User: Which surface of the MPN domain of Escherichia coli YicR does this antibody Fv cover?

Target: PLLSPEMTREFLQSQLTGEEREIFMVIFLDSQHRVITHSRLFSGTLNHVEVHPREIIREAIKINASALILAHNHPSGCAEPSKADKLITERIIKSCQFMDLRVLDHIVIGRGEYVSFAERGWI

Starting antibody: VH: EVQLVQSGAEVKKPGSSVKVSCKASGGNFSWALISWVRQAPGQGLEWMGAIRSPYGLINYAQKFQGRVTITADESTSTAYMELSSLRSEDTAVYYCARSVGRSGNLPYWGQGTLVTVSS VL: NFMLTQPHSVSESPGKTVTISCTRSSGEINELKLQWYQQRPGSAPTTVIYEGKKRASGVPDRFSGSIDSSSNSASLTISGLKTEDEADYYCQSVDLDELYLIFGGGTKLTVL

Modelled complex:
Amino acid sequence: PLLSPEMTREFLQSQLTGEEREIFMVIFLDSQHRVITHSRLFSGTLNHVEVHPREIIREAIKINASALILAHNHPSGCAEPSKADKLITERIIKSCQFMDLRVLDHIVIGRGEYVSFAERGWI
Amino acid sequence: EVQLVQSGAEVKKPGSSVKVSCKASGGNFSWALISWVRQAPGQGLEWMGAIRSPYGLINYAQKFQGRVTITADESTSTAYMELSSLRSEDTAVYYCARSVGRSGNLPYWGQGTLVTVSS
Amino acid sequence: NFMLTQPHSVSESPGKTVTISCTRSSGEINELKLQWYQQRPGSAPTTVIYEGKKRASGVPDRFSGSIDSSSNSASLTISGLKTEDEADYYCQSVDLDELYLIFGGGTKLTVL
């Protein structure tokens, strides 16, 4: 089905709110921005997530996705992205540009709050 | 049909800079991924870097970091590669090439620009 | 970065079959990201095979590509060899971790 920004946020909040460790998640979309599937591709130790753009792109190609929405949570409850979050997001976007995949947003989930890179104009 | 037309051959002195242009026609330039690839006489193909307009620079090969600048002008559908601090080893044919699809395939190549660095 | 290793040269007679190998040094070879280019003297390269085994437009069906996961290699096979096939051949892939296009060293095909 087509995904609205509100539906996306509500879904991600349902999946990531209250998680004790940092979880990285990708929503895979087709060329009409309909959801194909989602995956918890990476899980970190304590408050760190190890994200490898190659793994994201391999999965996207396997399922014939055209676009991605990235998400992760901050167990602290504060949704403001760190410098590291911004750097890995840029790295993922660059890798996707190489393979003609679009990153539509990166959404950070806190406790009762969120930050969208797209709403901030960072994407 | 997609075509890439490069600027003409250049002869340069060591220590100078060269800027090669690559004008694209056909297809949608604003989503084009343009790579620059060089080939020294009798040698293989060597990737230098890539840019995707409108996103911007993707990366430079580490060998050229600090000496190469790749840019694009969407209004003229032209990509540029500038190489500074030229040495005799920089004598090569410089190609621009456009990616298509999700494989890193380069189906469209410019005709090549010979840059000769000699004293 | 990984490397793509090709033989320096191969030769074969008209009408015969030749195979050019391309071995990836580290990481799994991925046919979806592997291409073959032909380059004749004085000309830009042209794609002959993309995504491991798909022929580019206008490329005769006597050109074929394959992947061998056990040796972590790709192969370009040219059957019914013609003198016009004499050229340099390059394999190419993408290193998504380092954001590079990687070319093999090239193989000179001589048709005797």

Reply: A mostly helical patch. Both chains surround target F98, beside hydrophobic M99 and I57, while target R54 and D100 form salt bridges. All structures and effects on binding here come from computation, not measurement. Numbering is sequential along each chain, and antibody residues are marked heavy or light.

User: What comes of changing heavy R to K at position 102, heavy G to M at 104 and light L to K at 32?

Reply: Heavy R102 hydrogen-bonds to target A65 and S66, heavy G104 grazes target M99, and light L32 grazes target I61. The modelled interaction gets weaker. No reliable pose emerges, and the changes cannot be judged separately.

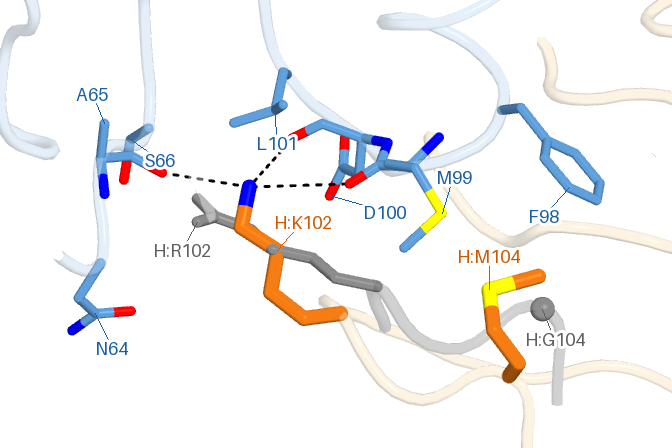
Heavy R to K at 102 and G to M at 104, old side chains gray and new orange, with target A65, S66 and M99 in blue. Dashes in these pictures mark polar contacts in a single prediction; some don't hold up in repeat predictions, and the text doesn't count them.

User: And heavy L to Y at position 33?

Reply: The leucine rests against target F98. By the model, this variant is far less likely to bind. Its placement is uncertain, but the larger ring may crowd that phenylalanine.

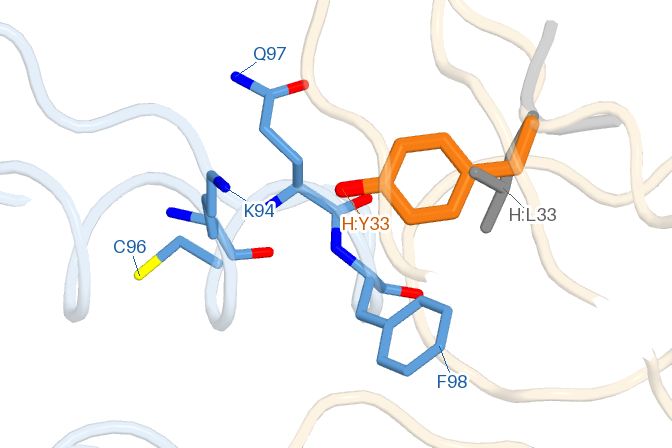
Heavy L to Y at 33, laid onto the parent pose near target F98.

User: What about heavy W to R at position 31?

Reply: The tryptophan has no consistent target contact. The change is superior by the score and enters the parent sequence, on which further steps build. Heavy R31 forms a salt bridge with target D100, so charge pairing probably helps, although neighbouring contacts also shift.

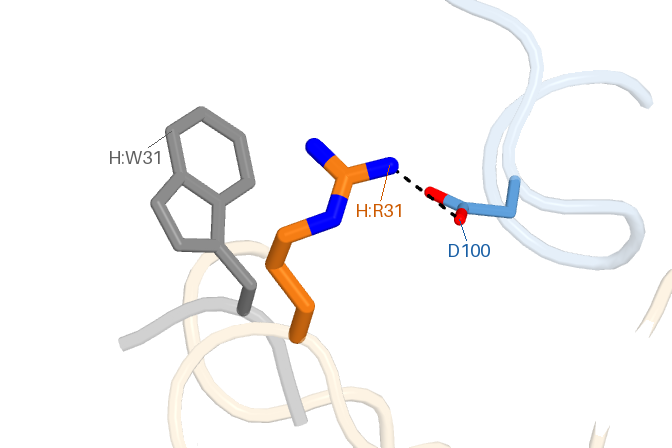
Heavy W to R at 31, with target D100.

User: Suppose heavy R to S at position 52 comes with light L to F at 96 and light L to H at 99?

Reply: Heavy R52 pairs with target D100 and bonds to the backbone of Q97 and F98. Light L96 contacts target R54, I57 and M99, and light L99 covers target K94, S95 and F98. The modelled interaction gets much weaker. There is no dependable pose, but polar anchoring and hydrophobic fit may both suffer.

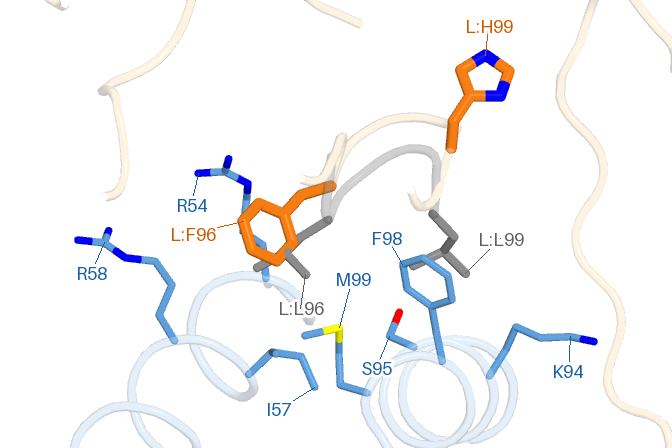
Light L to F at 96 and L to H at 99, overlaid on the parent pose by target I57 and F98.

User: How does heavy R to Q at position 102 fare?

Reply: The arginine now touches target I61, M99 and L101 and bonds to the backbone of M99 and D100. Glutamine is inferior by the score. It keeps only the bond to target M99, suggesting that arginine's reach and multiple hydrogen-bond donors suit this pose.

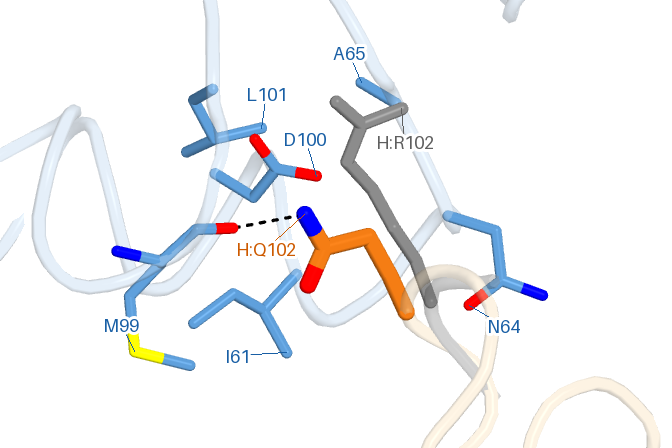
Heavy R to Q at 102 near target M99 and D100, with the parent laid onto the new pose.

User: What if heavy R to S at position 102 joins heavy S to Y at 103 and light L to F at 32?

Reply: Besides those arginine contacts, heavy S103 brushes target M99 and light L32 lies against target I61. The score is about level, so the parent sequence stays. The antibody sits differently: heavy S102 meets target N64, heavy Y103 covers target I61, F98 and M99, and light F32 reaches target I63 and N64. These contacts may offset losing the arginine.

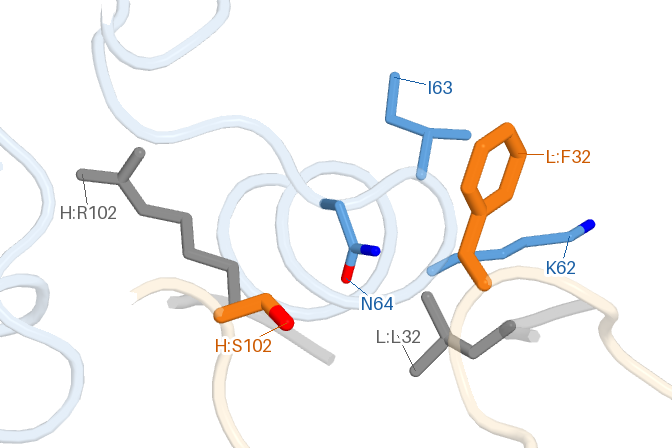
Heavy R to S at 102 and light L to F at 32 near target I63 and N64, with the parent laid onto the new pose.

User: And light D to E at position 97?

Reply: The aspartate forms a salt bridge with target R54. The modelled interaction hardly changes, and the change is not kept. Glutamate makes the same bridge, so either acid seems to serve.

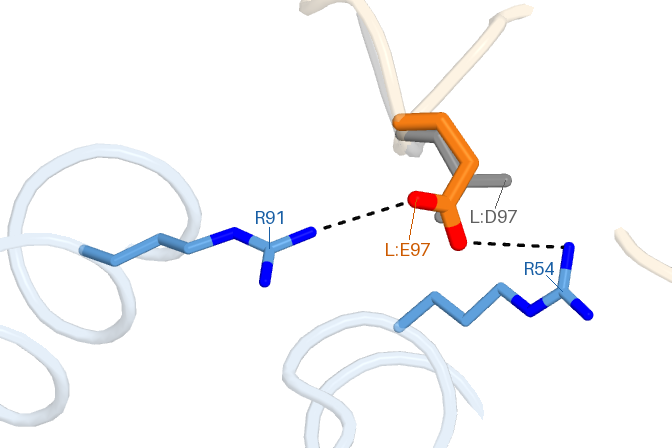
Light D to E at 97, with target R54 and R91.

User: What does heavy Y to K at position 55 do?

Reply: The tyrosine leans on target Q97. Lysine leaves the antibody less likely to bind, by the model. It finds no lasting contact, perhaps because a flexible, charged chain replaces the ring's packing surface poorly.

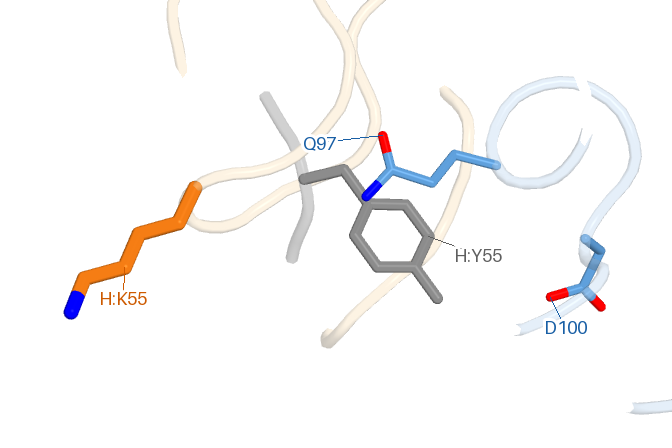
Heavy Y to K at 55, with target Q97 and D100.

User: How about light K to L at position 33?

Reply: The lysine has no regular partner on the target. The modelled interaction gets much stronger, and this becomes the parent sequence. Leucine only skims target I61 and M99, so contacts alone explain little. A plausible gain is avoiding the cost of stripping water from an unpaired charge beside hydrophobic residues.

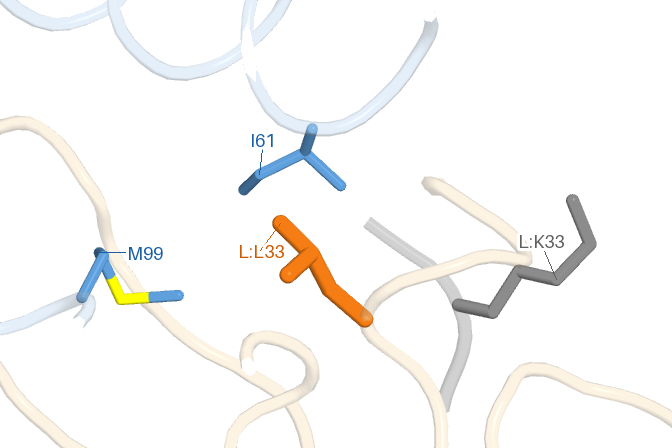
Light K to L at 33, with target I61 and M99.

User: What follows from heavy R to K at position 52, heavy L to E at 57 and light Y to W at 100?

Reply: Heavy R52 engages target Q97, F98 and D100, the heavy L57 backbone bonds to target K94, and light Y100 grazes target F98. By the score, this step is far inferior. Heavy K52 keeps the salt bridge but loses the bond to target F98, heavy E57 merely touches target K94, and light W100 lacks stable contact. Lost hydrogen bonds may contribute, though no change is isolated.

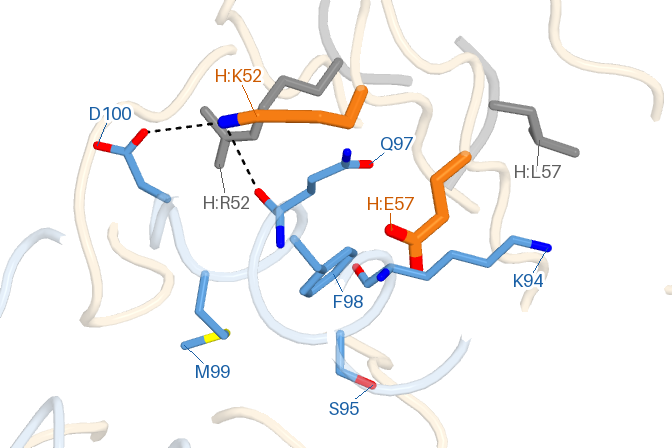
Heavy R to K at 52 and L to E at 57, with target K94, Q97 and D100.

User: And light L to Q at position 32?

Reply: The leucine sits against target I61. The variant is about as likely to bind, by the model, and is set aside. Glutamine keeps that contact and adds a bond to the same residue's backbone, which may only repay the water it displaces.

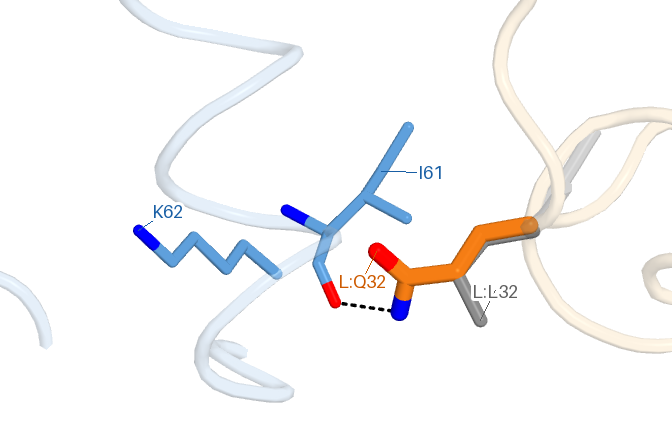
Light L to Q at 32, with target I61 and K62.

User: What about light D to W at position 97?

Reply: The aspartate still pairs with target R54. With tryptophan, the modelled interaction weakens. The ring lies against target R54 and R91, but that packing apparently cannot replace the salt bridge.

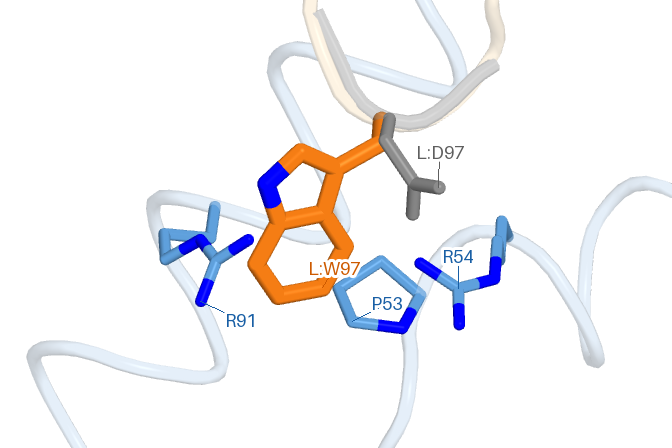
Light D to W at 97, with target R54 and R91.

User: How do heavy R to F at position 102, light L to D at 32 and light L to N at 96 fare together?

Reply: Heavy R102 bonds to the backbone of target M99 and D100, while the leucines cover target I61, R54, I57 and M99. The model rates binding far less likely. No trustworthy pose results, but losing hydrogen-bond donors while putting polar groups against hydrophobic surface could account for it.

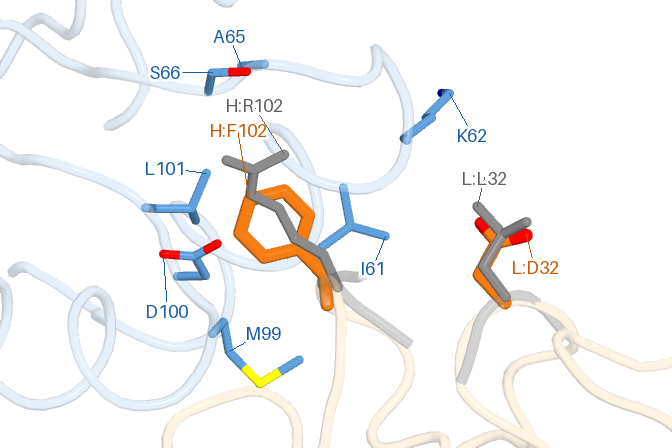
Heavy R to F at 102 and light L to D at 32, overlaid on the parent pose near target I61 and M99.

User: And heavy L to D at position 33, heavy Y to I at 55 and light Y to F at 100?

Reply: Heavy L33 presses on target F98, which light Y100 brushes, and heavy Y55 meets target Q97. The combination is far inferior by the score. Heavy I55 retains its contact, light F100 has no steady one, and heavy D33 scarcely reaches target F98. A charge beside that ring is a likely culprit, but is not tested alone.

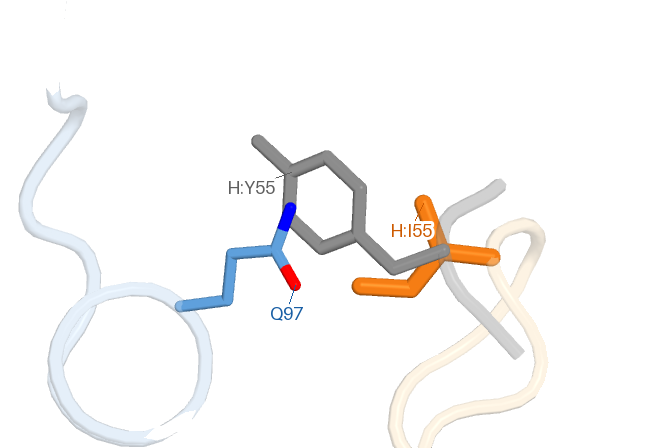
Heavy Y to I at 55, with target Q97.

User: What does light V to M at position 94 give?

Reply: The valine touches target F98. The modelled interaction holds about steady, and the parent sequence stands. Methionine contacts target M99 instead, seemingly trading one hydrophobic contact for another.

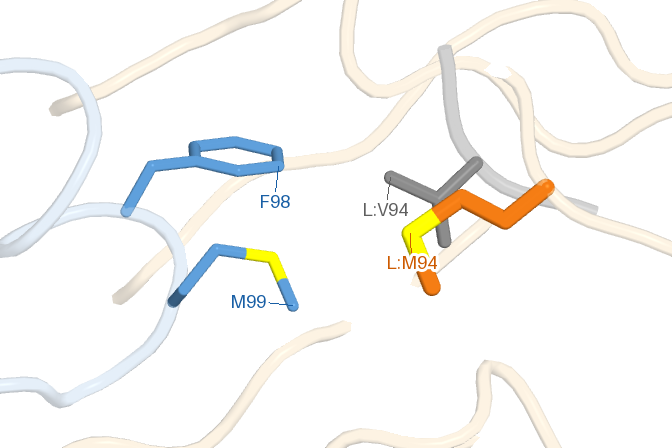
Light V to M at 94, with target F98 and M99.

User: And light L to I at position 101?

Reply: This leucine also borders target F98. The two are roughly equal by the score, so leucine stays. Isoleucine makes only glancing contact, suggesting some slack here.

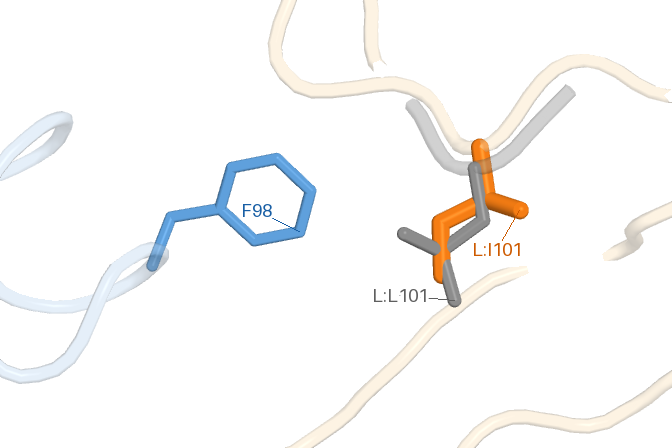
Light L to I at 101, with target F98.

User: What happens with heavy P to I at position 54, light L to K at 32 and light Y to A at 100?

Reply: Heavy P54 has no persistent contact, light L32 meets target I61, and light Y100 skims target F98. The modelled interaction gets stronger, and all three are kept. Their own contacts are much as before, but heavy R31 and Y55 gain contacts with target D100, and heavy W47 meets target F98 as heavy I58 and light V94 leave it. The benefit may be indirect, and no single change can claim it.

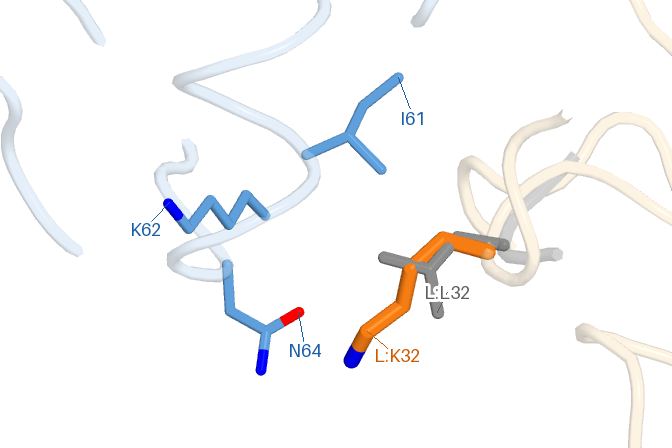
Light L to K at 32, with target I61, K62 and N64.

User: Which design ranks highest overall?

Reply: That variant, which is far superior to the start by the score and has a confidently predicted interface. It carries heavy R31 and I54 with light K32, L33 and A100.

Its sequence: VH: EVQLVQSGAEVKKPGSSVKVSCKASGGNFSRALISWVRQAPGQGLEWMGAIRSIYGLINYAQKFQGRVTITADESTSTAYMELSSLRSEDTAVYYCARSVGRSGNLPYWGQGTLVTVSS VL: NFMLTQPHSVSESPGKTVTISCTRSSGEINEKLLQWYQQRPGSAPTTVIYEGKKRASGVPDRFSGSIDSSSNSASLTISGLKTEDEADYYCQSVDLDELALIFGGGTKLTVL

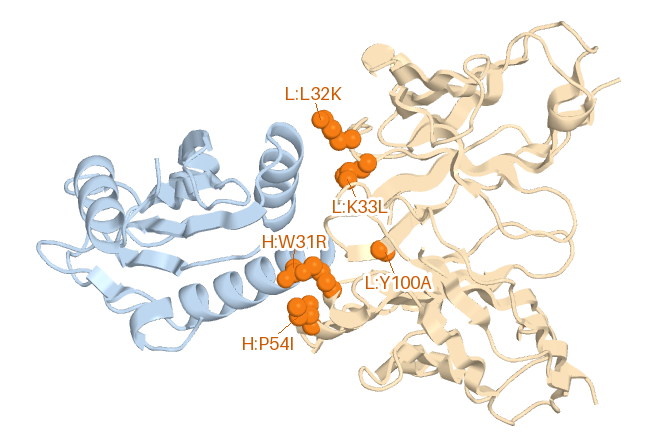
The whole complex, target pale blue and antibody pale orange, with side chains that differ from the start as orange spheres.

User: So what does this target want from a binder?

Reply: The predictions favor a hydrophobic centre: heavy L33, heavy W47 and light L99 around target F98, with light L33 and L96 over target I61, I57 and M99. Around it they favor complementary charges, namely heavy R31 and R52 near target D100 and an acid at light 97 for target R54. In this pose they also prefer arginine at heavy 102 for bonding to the target backbone, and tyrosine over lysine at heavy 55 against target Q97. Light 32, 94 and 101 appear more tolerant.

They disfavor tyrosine, and probably charge, at heavy 33, lysine at light 33, and trading the light 97 salt bridge for bulk. Replacing heavy R52, light L96 or light L99 also looks risky, though that evidence comes only from combined changes.